The target is DNA-directed RNA polymerase subunit F from a Candidatus Bathyarchaeota archaeon.

Target sequence: MVFREVENSGILEEVPLTLWELIDLLEKRRKGKHWESTDQRRTYEYATSIVKLSKEDSEQLLNILLNKFKIPRIVAVQLVNVLPVTVDELEPFLKQIEKIGGKLESEEREKFVRELLSVLREYWKKSKAVLEEKEEEEEST

Starting binder sequence: RSLTLAEFRALTDEFGLGFPPEFLDGARPGDRVLIYDFRVRYNPRTKRLGVTFREALIDPRGRVLAELVRVFEFPAEPEEVAAIRRLR

Predicted complex (target, then binder):
């Protein structure tokens, strides 16, 4: 199923989201009753399956990216959701940042990347991936 | 972070998601799938929400080799619309 946003609708109200914002948006629907739509249930379960950070850590990281690094929200939410930890993983998001905010000079770019990766790596260490590793050790058969 | 090809196949199988066979045609064992760019959309004319995101096949250097856009769509509830408007 393909949307033609420009051609097929007048005005769409669209918001980029962290996975926790998406989970919270859908959670109210689950609490009130069983899922009325398979797509709602699958969306909720998919998001909860792939989210790596706690809600608190997700909010803290987003705040740092927006306020310290001045990263546009559309990119910042993606960084929270994805948690890239190498230069190669970060590169597509850097291109998007520069497309929106202008190209950084070589030395300035290297400093930005170094500092940004330092923060992203810090939050990766706190992530669900570490908890899943611990759970696998406890559940191993 | 991204998924291995095995993790991606397991995830799509778990949730009953299909993908075009050609999406993985050029994939090599070290390639990965990145799931990103989550958005929610409300169409006031149809009263429907759409949740969209992307799945990109990437090489070890992060270059995009192929990409899918996923869409989950359902009737909107008033509280969901209000939540979206608060986030704008």
């Amino acid at each position: 199923m393909v949307f033609r946003e420009v051609e097929n609708s007048g005005i769409l109200e669209e918001v980029p989201l962290t996975l926790w914002e998406l989970i919270d948006l859908l959670e109210k629907r689950r609490k009130g009753k069983h899922w009325e739509s398979t797509d709602q249930r699958r969306t909720y379960e998919y998001a909860t399956s792939i989210v790596k950070l706690s809600k608190e850590d997700s909010e803290q990281l987003l705040n740092i990216l927006l306020n310290k690094f001045k990263i546009p929200r559309i990119v910042a939410v993606q960084l929270v959701n994805v948690l890239p930890v190498t230069v190669d993983e970060l590169e597509p998001f850097l291109k998007q940042i520069e497309k929106i905010g202008g190209k950084l000079e070589s030395e300035e770019r290297e400093k930005f990347v170094r500092e940004l990766l330092s923060v992203l790596r810090e939050y990766w260490k706190k992530s669900k991936a570490v908890l899943e590793e611990k759970e696998e050790e406890e559940e191993s058969t | 972070r991204s998924l291995t090809l095995a993790e991606f196949r397991a995830l799509t199988d778990e949730f009953g998601l299909g993908f075009p066979p050609e999406f993985l045609d050029g994939a090599r064992p070290g390639d990965r799938v990145l799931i990103y760019d989550f958005r929610v959309r409300y169409n006031p004319r149809t009263k429907r929400l759409g949740v969209t995101f992307r799945e990109a096949l990437i090489d070890p250097r992060g270059r995009v080799l192929a990409e899918l856009v996923r869409v989950f769509e359902f009737p909107a509830e008033p509280e969901e619309v209000a939540a979206i408007r608060r986030l704008r």

Every structure and outcome here is a computer prediction, and none has been measured in a laboratory.

Round 1: What does Arg88Tyr do at the binder's C-terminus?

Result: The edit is predicted to weaken binding. Tyrosine still rests against the target's Glu13 and Val15, but cannot keep arginine's salt bridge to Glu13. The missing charge probably matters, though the binder's Tyr42 also loses its backbone hydrogen bond to that glutamate.

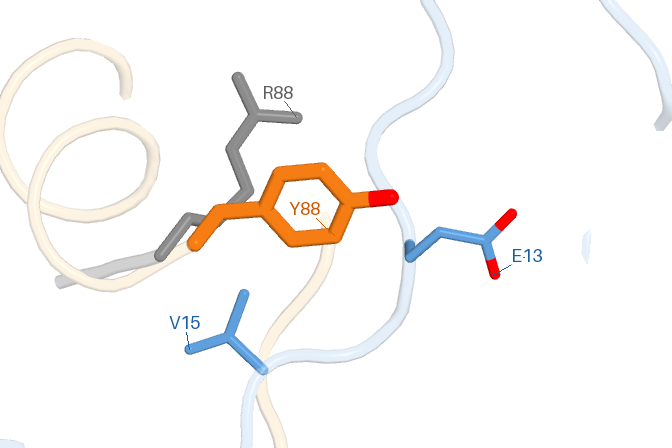
Arg88Tyr with the target's Glu13 and Val15, showing the old side chain in gray, the new one in orange and target residues in blue. Throughout, dashed lines are the polar contacts of just the one model drawn; only those that persist from model to model count as bonds in the text.

Round 2: How does Arg39Met fare in the binder's second strand?

Result: This design is predicted to bind much more weakly. Methionine lies against the target's Glu14, Val15 and Pro16, but arginine's salt bridge to Glu14 is gone, as is the one from the binder's Arg1 to the target's Glu89. Nonpolar contact seems a poor substitute for charge beside this acidic strand.

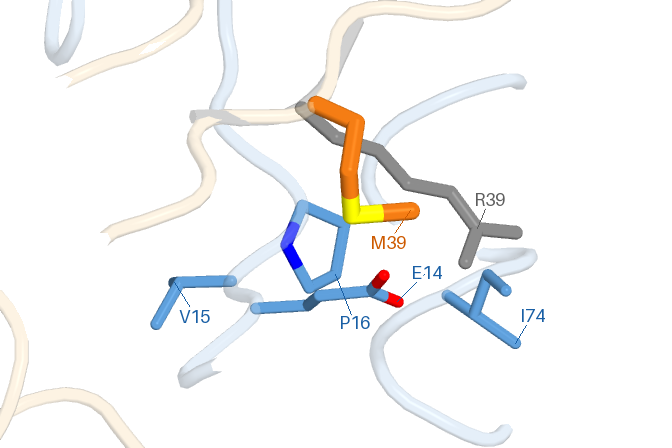
Arg39Met with the target's Glu14, Val15, Pro16 and Ile74.

Round 3: What about Leu17Arg + Phe38Tyr, both in binder loops?

Result: The pair is expected to reduce affinity. Arginine gives up leucine's contact with the target's Tyr46. Position 38 keeps its backbone hydrogen bond to the target's Leu17 and its contact with Leu19, but trades Ile50 for Leu22 and Tyr46. Both edits add polarity to a hydrophobic patch, and either could be responsible.

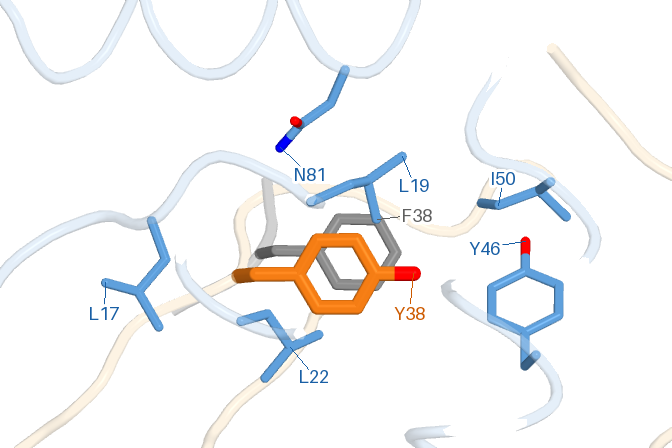
Phe38Tyr with the target's Leu17, Leu19, Leu22, Tyr46 and Ile50.

Round 4: What follows from Arg85Met in the binder's third helix?

Result: Predicted binding barely changes, and the edit is not kept. A salt bridge to the target's Glu13 disappears, and methionine finds no lasting partner. The binder's Arg88 may be enough to satisfy that glutamate.

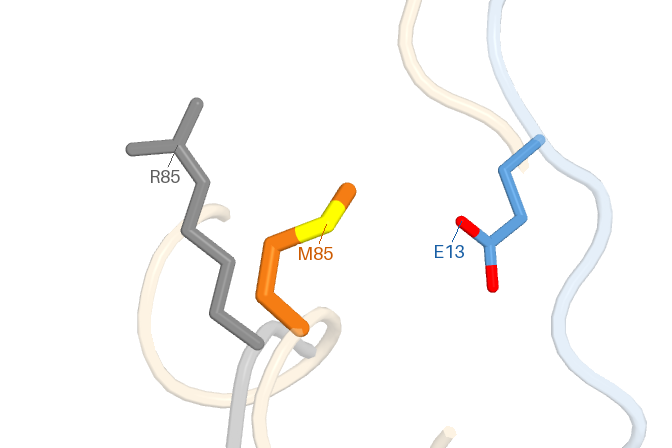
Arg85Met with the target's Glu13.

Round 5: Does Gly50Ala matter in the binder's third strand?

Result: It is predicted to improve binding and gives the best design so far. Neither residue holds a contact with the target, so contacts do not explain the gain. Alanine, being less flexible, may steady the strand.

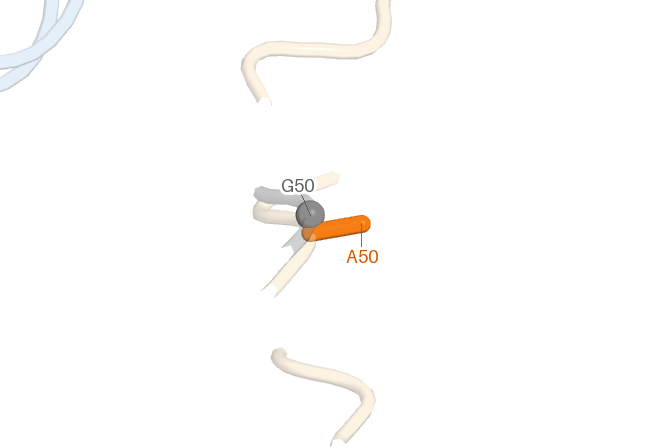
Gly50Ala, with no target residue close enough to draw.

Round 6: With Ala50 in place, what does the binder's loop edit Pro44Asn do?

Result: Affinity is expected to stay about the same, so proline remains. It only grazes the target's Ile11, whereas asparagine rests against it and, having the backbone NH that proline lacks, can form a backbone hydrogen bond. Greater loop flexibility may offset that gain.

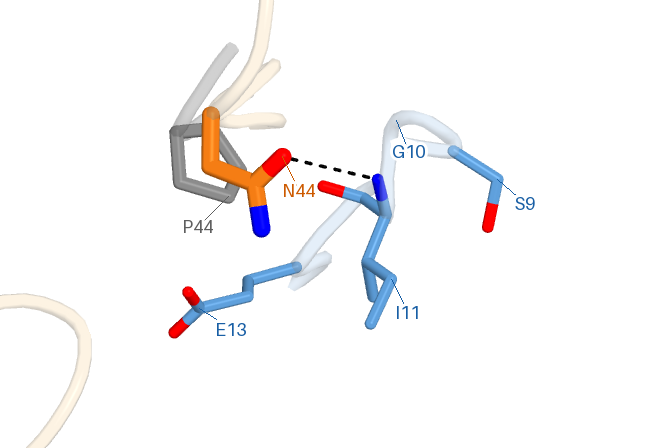
Pro44Asn with the target's Ser9, Gly10, Ile11 and Glu13.

Round 7: What is the effect of Thr52Trp in the binder's third strand?

Result: It is expected to hurt binding. Neither side chain engages the target consistently, leaving the cause unclear. Replacing a strand-favoring threonine with a bulky ring may disturb the binder's own sheet.

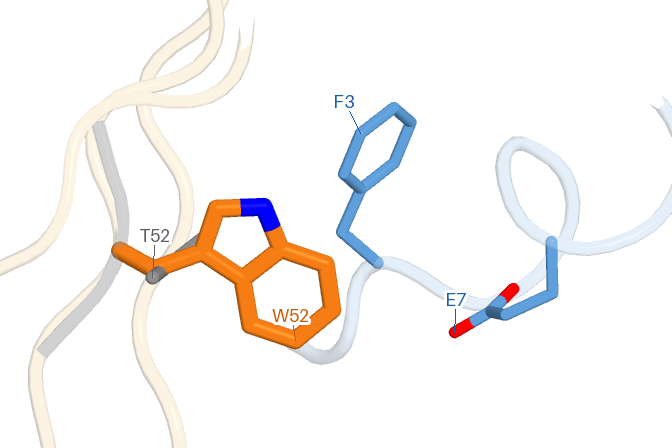
Thr52Trp with the target's Phe3 and Glu7.

Round 8: How does Arg61His play out in a binder loop?

Result: Predicted affinity is essentially unchanged, and the edit is set aside. Arginine only brushes the target's Asp88, so little seems lost when the shorter histidine makes no lasting contact.

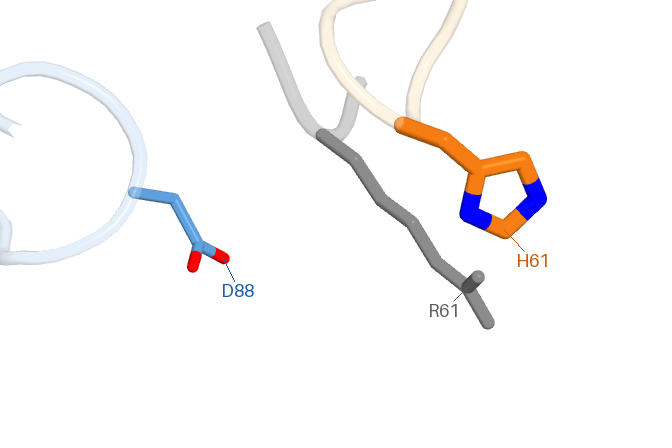
Arg61His with the target's Asp88.

Round 9: What happens with Ile84Val in the binder's third helix?

Result: The design is predicted to bind more tightly and becomes the best design so far. Isoleucine touches the target's Val15, while valine meets Leu25. The binder's Phe38 also shifts from the target's Leu22 to Tyr46, so the gain may reflect a broader resettling of the interface.

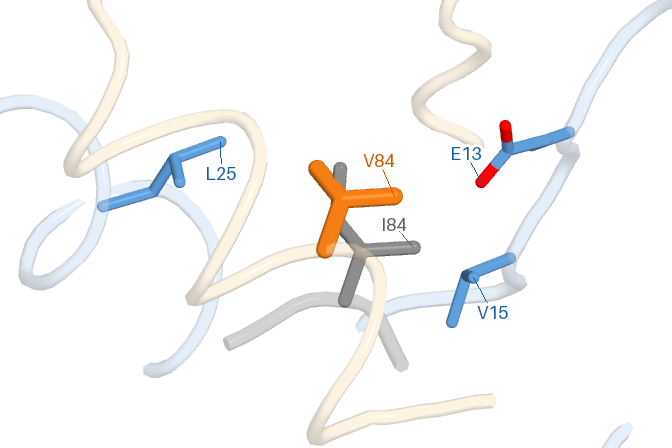
Ile84Val with the target's Glu13, Val15 and Leu25.

Round 10: What does Phe15His do in the binder's first helix?

Result: Binding is predicted to hold level, so phenylalanine stays. Histidine keeps a ring against the target's Glu45 and Tyr46 and turns a simple contact with Ser49 into a hydrogen bond, while a backbone hydrogen bond to Arg42 drops out. This partly polar surface seems to accept either ring.

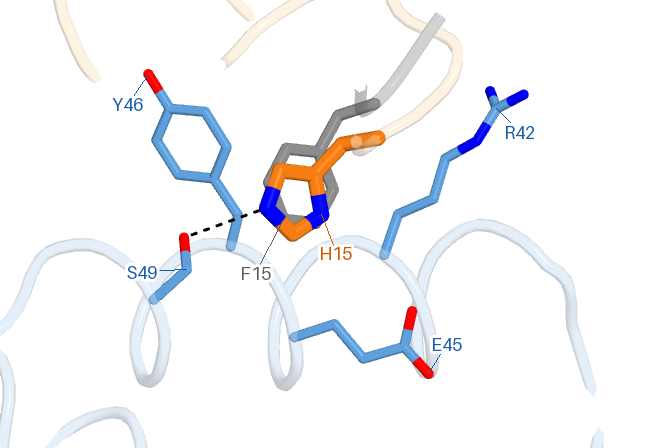
Phe15His with the target's Arg42, Glu45, Tyr46 and Ser49.

Round 11: What about Phe15His + Phe74Trp, in the binder's first helix and fourth strand?

Result: Together they are predicted to strengthen binding, and both enter the best design so far. Tryptophan keeps phenylalanine's contacts with the target's Leu26 and Gln40, and its larger ring also reaches Ser37, Asp39 and Thr43. The binder's Glu80 exchanges a salt bridge to the target's Arg29 for a hydrogen bond to Gln40. His15 bonds to the target's Ser49 and this time retains Arg42. Since histidine alone made little difference, tryptophan is the likelier cause, though the two may cooperate.

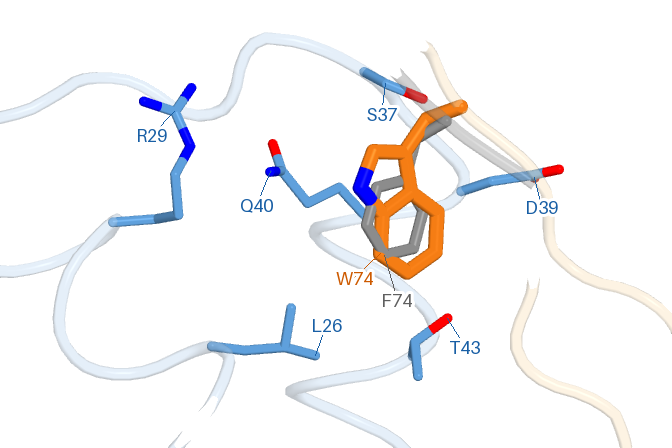
Phe74Trp with the target's Leu26, Arg29, Ser37, Asp39, Gln40 and Thr43.

Round 12: How does Phe53Leu fare in the binder's third strand?

Result: No real change in affinity is expected, and the edit is dropped. Leucine takes over the contact with the target's Tyr46, suggesting that it needs no aromatic partner here.

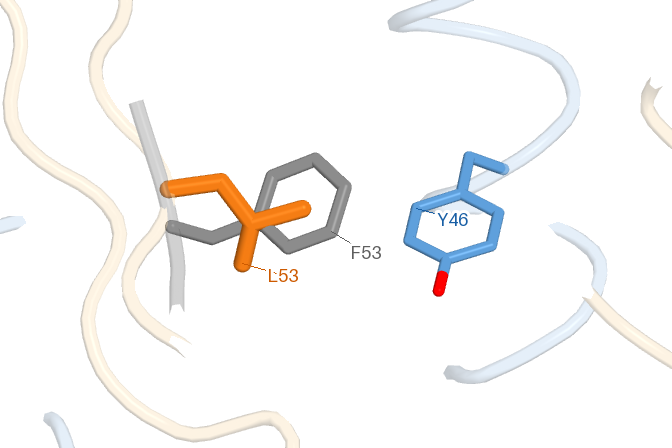
Phe53Leu with the target's Tyr46.

Round 13: What comes of Glu79Asp in the binder's third helix?

Result: It is predicted to bind about as well and is not adopted. Glutamate pairs with the target's Lys33, while the shorter aspartate pairs with Arg29 and touches Lys28. This basic patch apparently offers a partner to either acid.

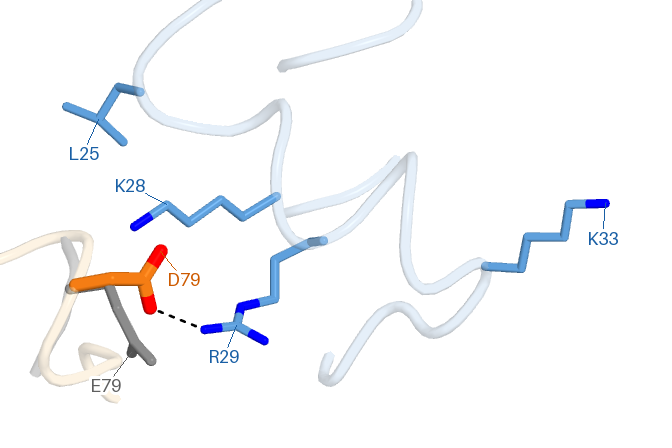
Glu79Asp with the target's Leu25, Lys28, Arg29 and Lys33.

Round 14: And Glu80Gln, next along that binder helix?

Result: Predicted binding is much the same, so glutamate stays. Both residues lie against the target's Leu25 and hydrogen-bond to Gln40, neither of which requires a charge.

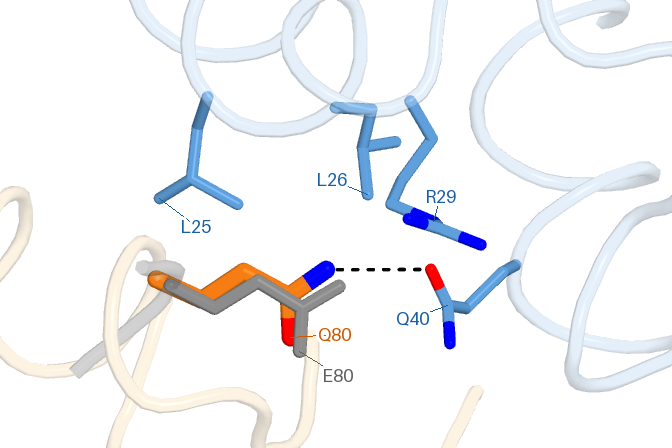
Glu80Gln with the target's Leu25, Leu26, Arg29 and Gln40.

Round 15: What does Gly16Glu do in the loop after the binder's first helix?

Result: It is expected neither to help nor to hurt, and glycine is retained. The hydrogen bond to the target's Arg42 comes from the backbone and survives, while the new acid forms no salt bridge.

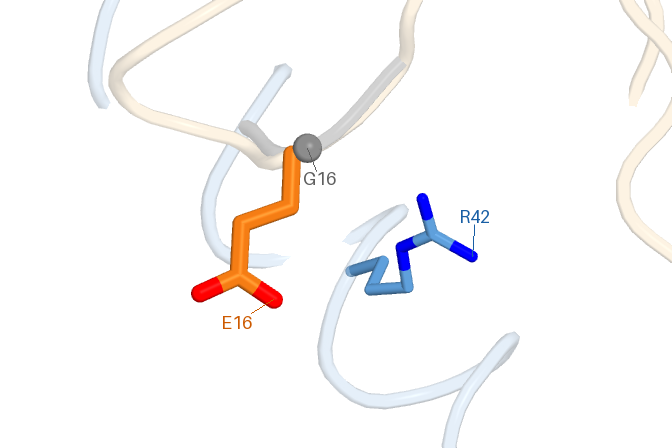
Gly16Glu with the target's Arg42.

Round 16: Back in the binder's third strand, what about Phe53Thr?

Result: Expected affinity hardly moves, and the edit is not carried forward. The small threonine loses touch with the target's Tyr46, perhaps at little cost because other binder residues surround that ring.

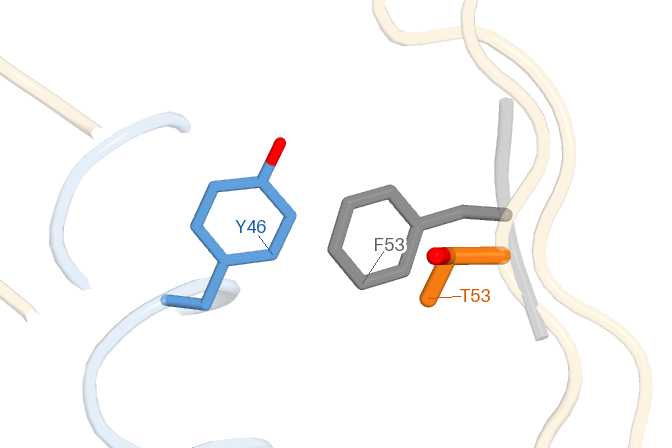
Phe53Thr with the target's Tyr46.

Round 17: How does Val84Tyr fare in the binder's third helix?

Result: Predicted binding stays comparable, so valine remains. By now valine only grazes the target's Glu13, Val15 and Leu25. Tyrosine rests on Val15 and hydrogen-bonds to the Glu13 backbone, but the binder's Tyr42 loses its own bond there, possibly cancelling the gain.

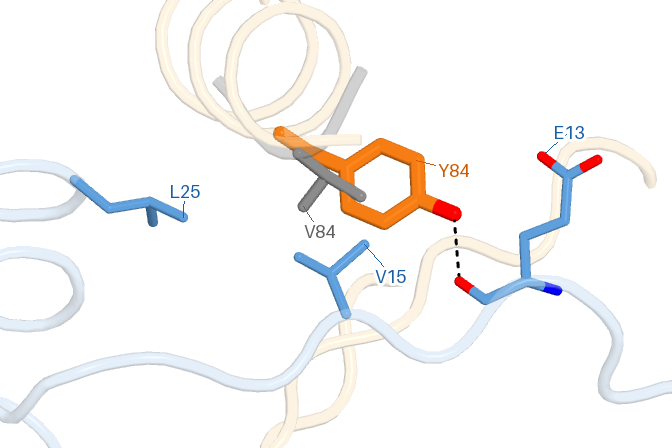
Val84Tyr with the target's Glu13, Val15 and Leu25.

The best design overall comes from round 11 and carries Phe15His + Gly50Ala + Phe74Trp + Ile84Val. It is predicted to bind far more tightly than the starting binder, with a confidently modelled interface.

Final binder sequence: RSLTLAEFRALTDEHGLGFPPEFLDGARPGDRVLIYDFRVRYNPRTKRLAVTFREALIDPRGRVLAELVRVFEWPAEPEEVAAVRRLR

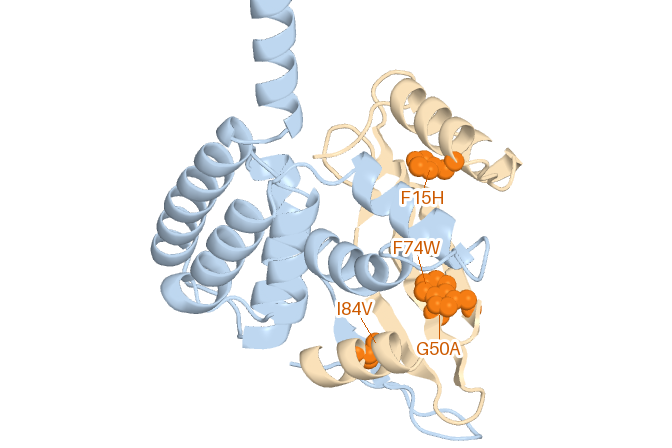
The final complex, with the target in pale blue, the binder in pale orange and the side chains that differ from the start as orange spheres.

What does this target want from a binder?

The predictions favor a strand that pairs with the target's own, through backbone bonds from binder positions 38, 40 and 42 to the target's Leu17, Val15 and Glu13. They also favor positive charge facing the target's Glu14 and Glu13, supplied by the binder's Arg39 and Arg88, while Arg85 appears dispensable. The binder's Arg1 and Arg41 make further salt bridges, to the target's Glu89 and Glu5, but were never edited.

Around the target's Leu19, Tyr46 and Ile50, the modelled interface relies on nonpolar side chains such as the binder's Leu11, Leu17 and Phe38. A large aromatic at binder position 74, tried alongside His15, appears to suit the surface by the target's Leu26, Gln40 and Thr43. Alanine is favored over glycine at binder position 50, and valine over isoleucine at 84, where tyrosine does about as well. Binder positions 15, 16, 44, 53, 61, 79 and 80 tolerate the substitutions tried.

The predictions argue against removing the binder's charge at 39 or 88, making 17 and 38 more polar together, and placing tryptophan at 52.